User: The target is an AraC family transcriptional regulator from Bacteroidota, possibly a single domain of it.

Target sequence: MAYSKADELFLEKLQDTINQNISNQDLDVEHLAEKMNMSRPTLYRKIKSISNLSPNELINLARLKKAAELLNEGLLKIYEISEMVGYSSQSHFGRNFAKQFGMSPTDYLNSRNTEKK

Starting nanobody, numbered sequentially: QVQLVESGGGLVQPGGSLRLSCVASGFGYYSPVDNWFRQAPGKEREFVAGVITILGLTYYADSVKGRFTVSRDDAKNTVYLQMNSLKPEDTGVYYCKRTISFSDDALWGQGTQVTVSS

Predicted starting complex, target first:
């Protein structure tokens, strides 16, 4: 059984909406639901059914993935990256990053720097 | 018609590793979300790991974070689960699932047995 065109469009809009708002510290489930033109319960059901994630978990994962991408580029300081992905606290960013990736943002950057140069 | 076939299970000692594969056969639609679930005897099926390809995201149950890694090879239409530092509580039948939005008609594989025992 294949997923529908409507499901494809939902995922594309979801991706675009999160990416466009990822640096906004106020992005939360309510804000995402408004941008997606649906109620919070509807958004929850749709995201949960396809991913087994809550909307809040999805937002957090997307922020941390973007942070890792920015660290790999090597152009920004860790505090700048934390702000660019919507964290108001660098210590909170560091803890969540470590929980997700198994190492601190600093260690992540250092592991990248010890690869062949 | 798409069918999902898991493989790579087996018997392994605690601390060991296994790599599971889930191949989509019958050449059909690309699935944007792939999940791994597991079920131990007498327990409910539980989520293990997922990948949302369109968002470039991987995610894991807390019980397996840091030990398991999910990945996808689009050319082979295959999803992998690399399981390291295996524990007896990881024992169970592992299923891959292709999620179909808004539907109870999710595609499931037949499952592959993983047994972690000394």
């Amino acid at each position: 059984m294949a997923y529908s065109k409507a499901d494809e469009l939902f995922l594309e809009k979801l991706q675009d909406t999160i990416n466009q708002n990822i640096s906004n510290q106020d992005l939360d489930v309510e804000h995402l639901a408004e941008k997606m033109n649906m109620s919070r319960p509807t958004l929850y059901r749709k995201i949960k059914s396809i991913s087994n994630l809550s909307p809040n978990e999805l937002i957090n994962l997307a922020r941390l993935k973007k942070a890792a991408e920015l660290l790999n580029e090597g152009l920004l300081k860790i505090y700048e990256i934390s702000e660019m992905v919507g964290y108001s606290s660098q210590s909170h960013f560091g803890r969540n990053f470590a929980k997700q990736f198994g190492m601190s943002p600093t260690d992540y950057l250092n592991s990248r720097n010890t690869e062949k140069k | 018609q798409v069918q999902l076939v898991e493989s790579g299970g087996g018997l392994v000692q605690p601390g060991g590793s296994l790599r599971l594969s889930c191949v989509a056969s019958g050449f059909g639609y690309y699935s944007p979300v792939d999940n791994w679930f597991r079920q131990a005897p007498g327990k409910e099926r539980e989520f293990v790991a997922g990948v949302i390809t369109i968002l470039g995201l991987t995610y894991y149950a807390d019980s397996v974070k840091g030990r398991f890694t999910v990945s996808r090879d689009d050319a082979k239409n295959t999803v992998y689960l690399q399981m390291n530092s295996l524990k007896p509580e990881d024992t169970g039948v592992y299923y891959c699932k292709r999620t179909i939005s808004f539907s109870d008609d999710a595609l499931w594989g037949q499952g592959t047995q993983v047994t972690v025992s000394s």

Reply: All structures and effects discussed here come from a structural model, so they are plausible predictions that no measurement has verified.

User: What happens with I54V and L57D, both in the nanobody's CDR2?

Reply: The starting design has no reliable pose, so neither Ile54 nor Leu57 has known contacts. The pair is predicted to be harmful. The mutant's placement is also uncertain, leaving no structural explanation.

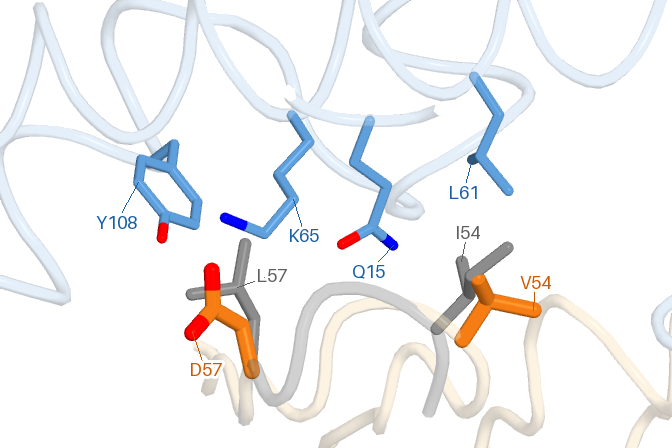
I54V and L57D near target Gln15, Leu61 and Lys65, with the old binder overlaid on the new pose, old side chains gray, new ones orange and target residues blue. Here and below, any dashes link polar atoms that lie close in one sampled model; the description keeps to bonds found in a majority of the models.

User: How about P32K in CDR1 with G56M in CDR2?

Reply: Pro32 and Gly56 likewise have no dependable partners. Computed binding goes down. The pose stays unresolved, and the two changes can't be judged separately.

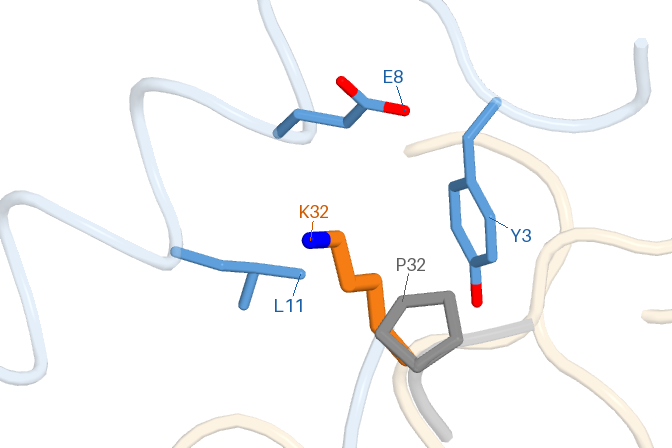
P32K with target Tyr3, Glu8 and Leu11.

User: And L57Q alone?

Reply: Leu57 still has no contacts to go by. Glutamine is predicted to diminish binding, again without a trustworthy pose. The position may prefer a nonpolar side chain.

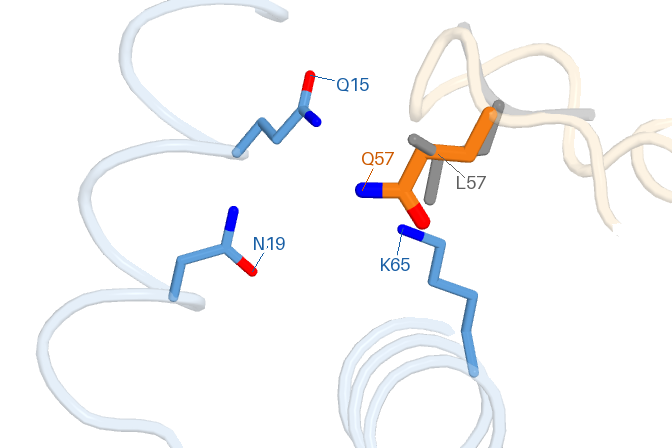
L57Q near target Gln15, Asn19 and Lys65, with the old binder overlaid on the new pose.

User: What does V33G do?

Reply: It removes the side chain of CDR1's Val33, whose contacts are unknown. This is predicted to be helpful, and the mutant becomes the baseline. There is now a credible pose, with Gly33 grazing target Ile50. So faint a contact explains little; glycine may instead give the loop room or flexibility to settle.

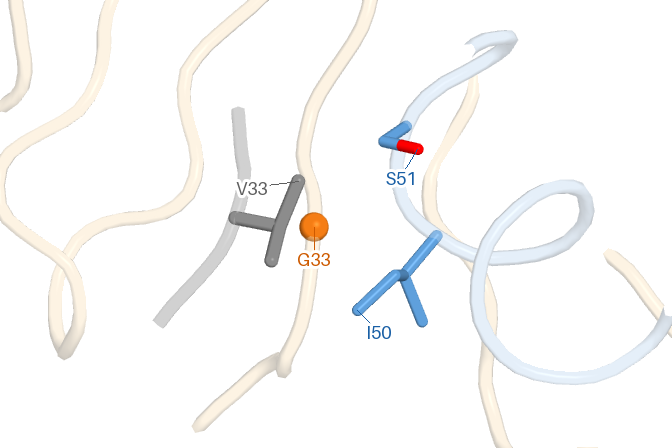
V33G with target Ile50 and Ser51.

User: What about Y30G in CDR1 plus I100E in CDR3?

Reply: The binder's Tyr30 rests on target Tyr3, while its Ile100 brushes Met1, Ala2 and Tyr3. Computed binding goes up, and both changes carry forward. Gly30 makes a backbone-to-backbone hydrogen bond with target Ala2, and Glu100 has no lasting contact. Binder Pro32, Ile54 and Leu55 gain packing against Asp7, Tyr3 and Leu11 respectively, while binder Phe102 leaves Leu11. The loops seem to reseat, though neither change can take the credit alone.

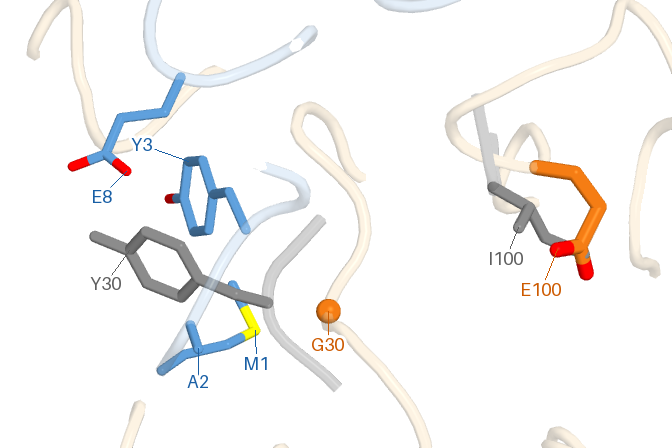
Y30G and I100E with target Met1, Ala2, Tyr3 and Glu8.

User: What if that position then gets G30L?

Reply: Gly30 offers only its backbone bond to target Ala2. Leucine is predicted to boost binding, giving a new baseline. It keeps the bond and packs against target Met1, Ala2 and Tyr3, probably adding nonpolar contact without disturbing the backbone pairing.

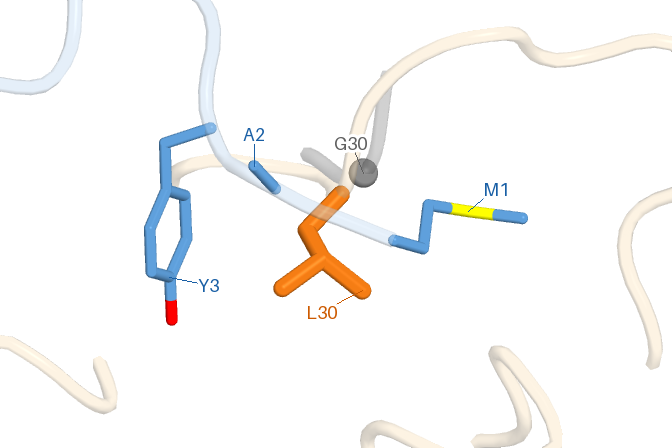
G30L with target Met1, Ala2 and Tyr3.

User: And Y29S next door?

Reply: The binder's Tyr29 lies against target Tyr3 and Ser4. The change is predicted to be harmful. Ser29 holds no steady contact, and binder Ile52 loses target Leu11, although binder Pro32 picks up Tyr3. Serine is likely too small to replace the ring's packing surface.

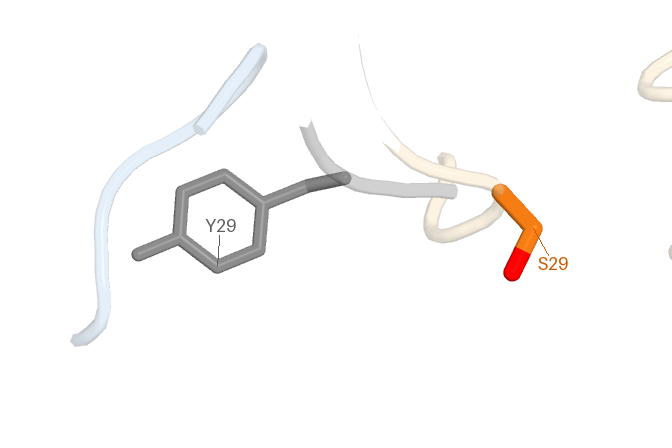
Y29S, with the old binder overlaid on the new pose and no target residue drawn.

User: How does a mutant with L55V and L57K fare?

Reply: In CDR2, Leu55 packs against target Leu11, Gln15 and Leu58, and Leu57 against target Leu58, Leu61 and Lys65. Computed binding goes down sharply, and the pose becomes unreliable. Valine may fall short of this leucine-rich patch, while lysine would bring a positive charge beside Lys65. Either or both could be responsible.

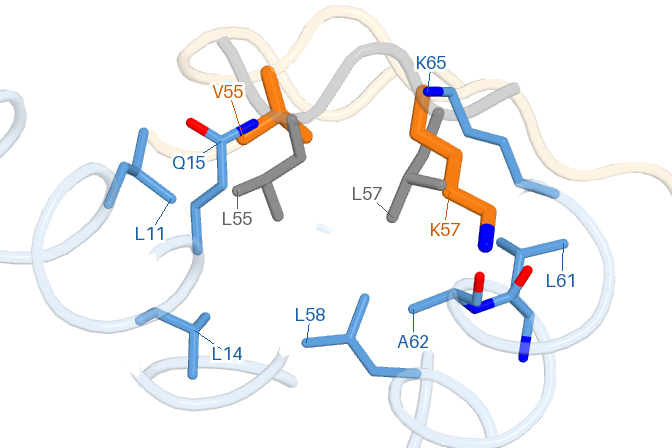
L55V and L57K overlaid on the baseline pose, with target Leu11, Gln15, Leu58, Leu61 and Lys65.

User: What about I52Y, also in CDR2?

Reply: The binder's Ile52 sits against target Leu11, Ile50 and Ser51. Tyrosine is predicted to be very harmful, and no convincing pose remains. A space that suits a compact aliphatic side chain probably can't take a large ring with a hydroxyl.

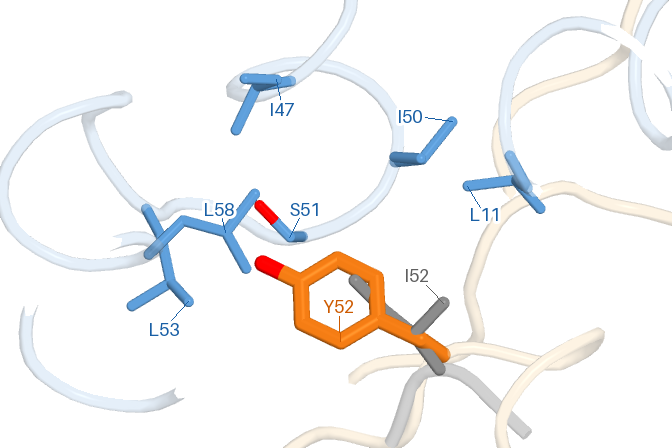
I52Y overlaid on the baseline pose, with target Leu11, Ile50, Ser51 and Leu53.

User: What comes of Y29L with L30M?

Reply: The binder's Tyr29 covers target Tyr3 and Ser4, and Leu30 holds Met1 through Tyr3, including the Ala2 backbone bond. The pair is predicted to diminish binding. Leu29 only skims Ser4, and Met30 finds no stable partner. Binder Ile52, Asn77 and Phe102 also lose Leu11, Met1 and Lys46 respectively. Nonpolar character alone seems insufficient here; shape likely matters too.

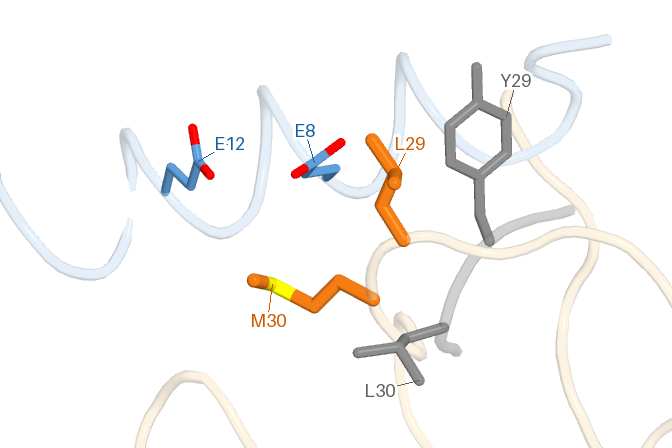
Y29L and L30M near target Glu8 and Glu12, with the old binder overlaid on the new pose.

User: And D34N in CDR1?

Reply: The binder's Asp34 makes only glancing contact with target Ile50. Computed binding goes down steeply. Asn34 has no regular contact. Binder Tyr29 loses Tyr3 and Ser4, and Leu30 loses Met1, although binder Pro32, Ile54 and Thr99 gain Leu11, Gln15 and Ile50 respectively. Aspartate's own contact can't account for this; its charge may help shape CDR1.

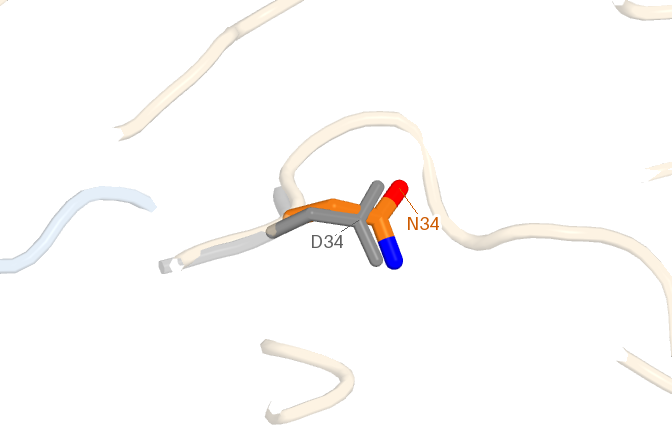
D34N, with no target residue drawn.

User: What do Y29M and L57F do together?

Reply: They replace Tyr29, which lies on target Tyr3 and Ser4, and Leu57, which meets target Leu58, Leu61 and Lys65. The mutant is predicted to diminish binding greatly. Phe57 keeps those partners and adds Ala62, but Met29 just grazes target Ala2, and binder Leu30 loses both its packing and its bond with Ala2. A weakened hold on the target's N-terminus is a plausible cause, though Phe57 may contribute.

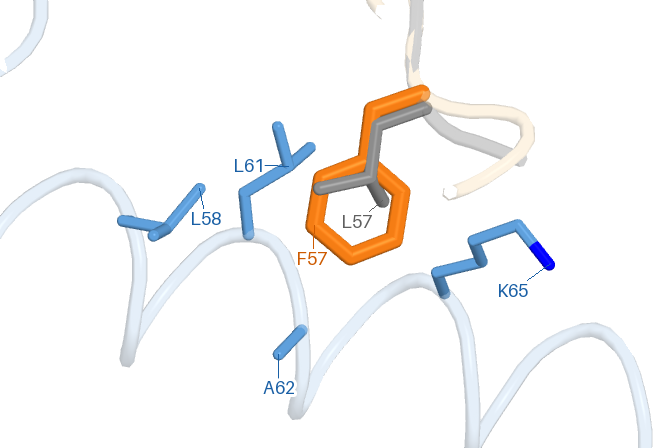
L57F with target Leu58, Leu61, Ala62 and Lys65.

User: How about F27I with L57D?

Reply: CDR1's Phe27 has no consistent target contact, while Leu57 lies on target Leu58, Leu61 and Lys65. This combination is predicted to be severely harmful, and the pose is no longer dependable. Placing aspartate against leucines is probably costly even with Lys65 nearby, in keeping with the other polar changes at 57. The share due to F27I is unknown.

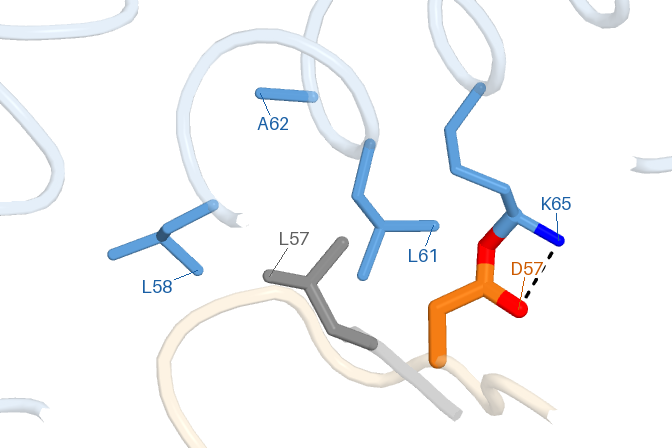
L57D with target Leu58, Leu61, Ala62 and Lys65.

User: What is the effect of P32I and G56S?

Reply: The binder's Pro32 packs against target Asp7 and Ile50, and Gly56 lightly touches Lys65. Computed binding goes up, so both changes join the baseline. Ile32 keeps proline's partners and adds Leu11, while Ser56 brushes Gln15 and Lys65. Binder Ile54 gains Glu8, Arg72 hydrogen-bonds to Tyr3, and Thr99 shifts its packing from Ser49 to Ile50. Binder Ile52 and Asn77 give up Leu11 and Met1. Isoleucine may better fill the nonpolar space between target Leu11 and Ile50, but its effect isn't isolated from serine's.

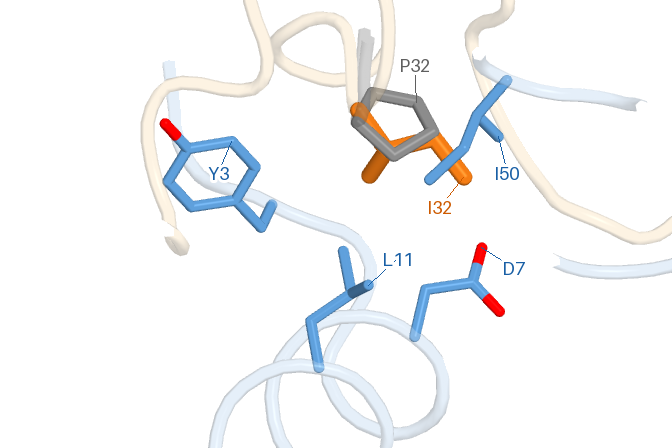
P32I with target Tyr3, Asp7, Leu11 and Ile50.

User: And I32V with I54L?

Reply: The binder's Ile32 contacts target Asp7, Leu11 and Ile50. Ile54 packs against Tyr3, Glu8 and Leu11 and has a backbone hydrogen bond to Gln15. The pair is predicted to be harmless but no real gain, so the baseline stays. Val32 loses Ile50, Leu54 keeps the packing without the bond, and binder Leu55 loses Leu58. Similar aliphatic side chains apparently preserve enough of the fit.

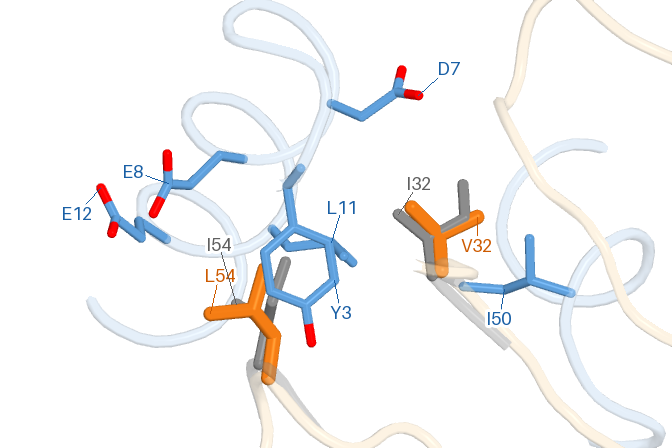
I32V and I54L with target Tyr3, Asp7, Glu8, Leu11 and Ile50.

User: What does D34Y give?

Reply: The binder's Asp34 still only skims target Ile50. Tyrosine is predicted to be strongly harmful. It makes no lasting contact, and binder Tyr29 loses Ser4, Ile54 its Gln15 bond, and Leu55 its Leu58 packing. As with asparagine, the losses appear elsewhere, which suggests that aspartate supports the binder's conformation.

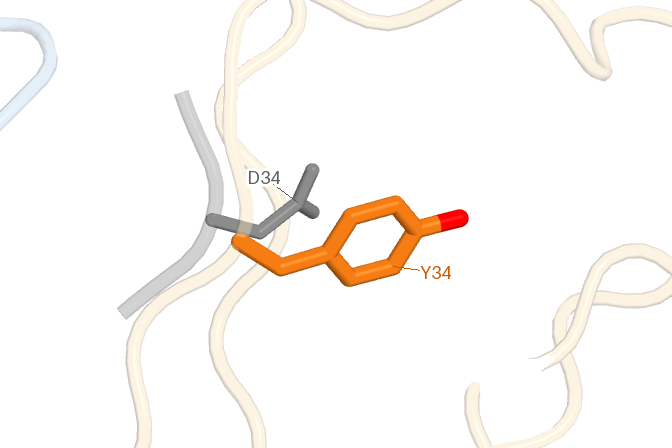
D34Y, with no target residue drawn.

User: What about Y29L with L30W?

Reply: The binder's Tyr29 and Leu30 together cover target Met1 through Ser4, with the backbone bond to Ala2. Computed binding goes down. Leu29 has no steady partner, and Trp30 merely brushes Ser4 and Glu8. Binder Ile54 and Arg72 lose Tyr3, and Leu55 loses Leu58. Tryptophan may be too bulky, but both mutants with Y29L fare worse, so losing the ring at 29 could be enough.

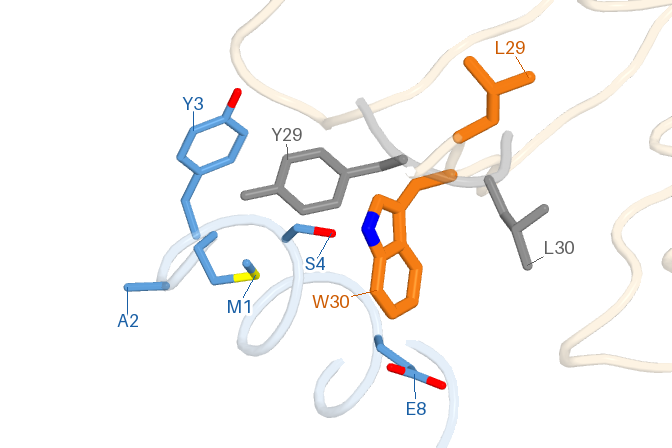
Y29L and L30W with target Met1, Ala2, Tyr3, Ser4 and Glu8.

User: How do N35S in CDR1 and F102N in CDR3 turn out?

Reply: The binder's Asn35 hydrogen-bonds to the backbone of target Ile50 and packs against Ser51. Phe102 nestles among Asp7, Phe10, Leu11, Lys46 and Ile50, with a backbone hydrogen bond to Asp7. The changes are predicted to diminish binding drastically. Neither new residue keeps a stable contact. Binder Ile54 loses Glu8 and Gln15, and Leu55 loses Leu58, though Thr99 regains Ser49 packing. Serine is probably too short for the bond and asparagine too small and polar for the pocket, but their costs can't be separated.

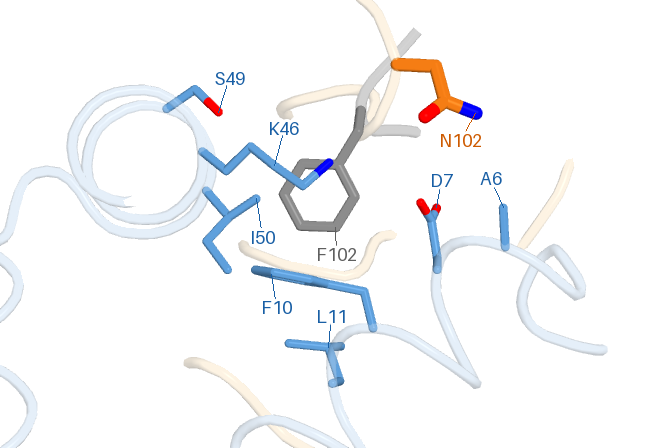
F102N with target Asp7, Phe10, Leu11, Lys46 and Ile50.

User: And Y29F with L57I?

Reply: The binder's Tyr29 rests on target Tyr3 and Ser4, and Leu57 on target Leu58, Leu61 and Lys65. Computed binding holds about level, and the baseline is kept. Phe29 retains both partners, suggesting that the ring matters more than the hydroxyl. Ile57 touches leucine's partners and Leu53 only lightly, yet seems an adequate nonpolar substitute.

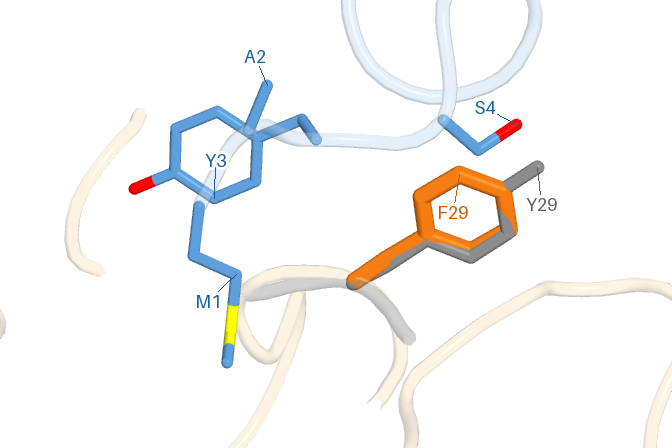
Y29F with target Met1, Ala2, Tyr3 and Ser4.

User: Which design comes out best overall?

Reply: The baseline carrying Y30L, P32I, V33G, G56S and I100E. It has a confidently modelled interface and is predicted to bind far better than the start.

Its sequence is: QVQLVESGGGLVQPGGSLRLSCVASGFGYLSIGDNWFRQAPGKEREFVAGVITILSLTYYADSVKGRFTVSRDDAKNTVYLQMNSLKPEDTGVYYCKRTESFSDDALWGQGTQVTVSS

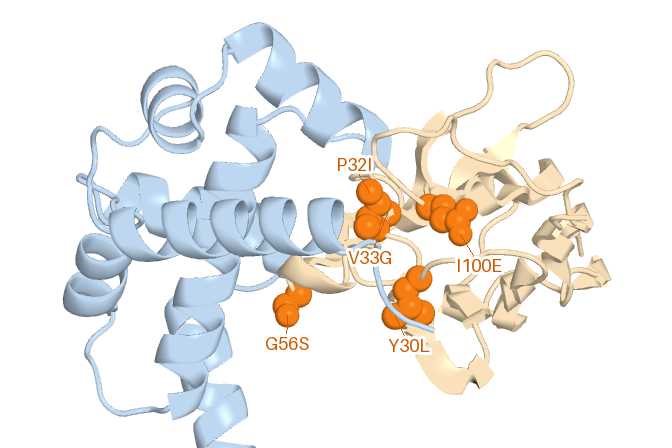
The whole final complex, with the target pale blue, the binder pale orange and side chains that differ from the start as orange spheres.

User: What does this target want from a binder?

Reply: The predictions favor nonpolar packing secured by backbone hydrogen bonds. At the target's N-terminus, they favor an aromatic ring at binder position 29 and leucine at 30, whose backbone pairs with Ala2. Around target Leu11 and Ile50, they favor branched aliphatic side chains at 32, 52 and 54, with Phe102 reaching toward Phe10 and Asn35 bonding to Ile50's backbone. The patch at target Leu58 and Leu61 suits leucine at 55 and leucine or isoleucine at 57. Gly33 and Asp34 are favored despite scant contact, perhaps for loop shape.

Other modelled contacts go untested: binder Phe47 with target Asn52, Tyr59 with Ser51, Leu53 and Leu61, Asp62's salt bridge with Lys99, and hydrogen bonds from Arg72 to Tyr3 and Thr99 to Ser49's backbone.

The predictions argue against losing the ring at 29, putting tyrosine at 52, replacing Asp34, or making 57 polar or charged. Replacing Asn35 and Phe102 together is also disfavored. Where changes appear only in pairs, the guidance on each position is less certain.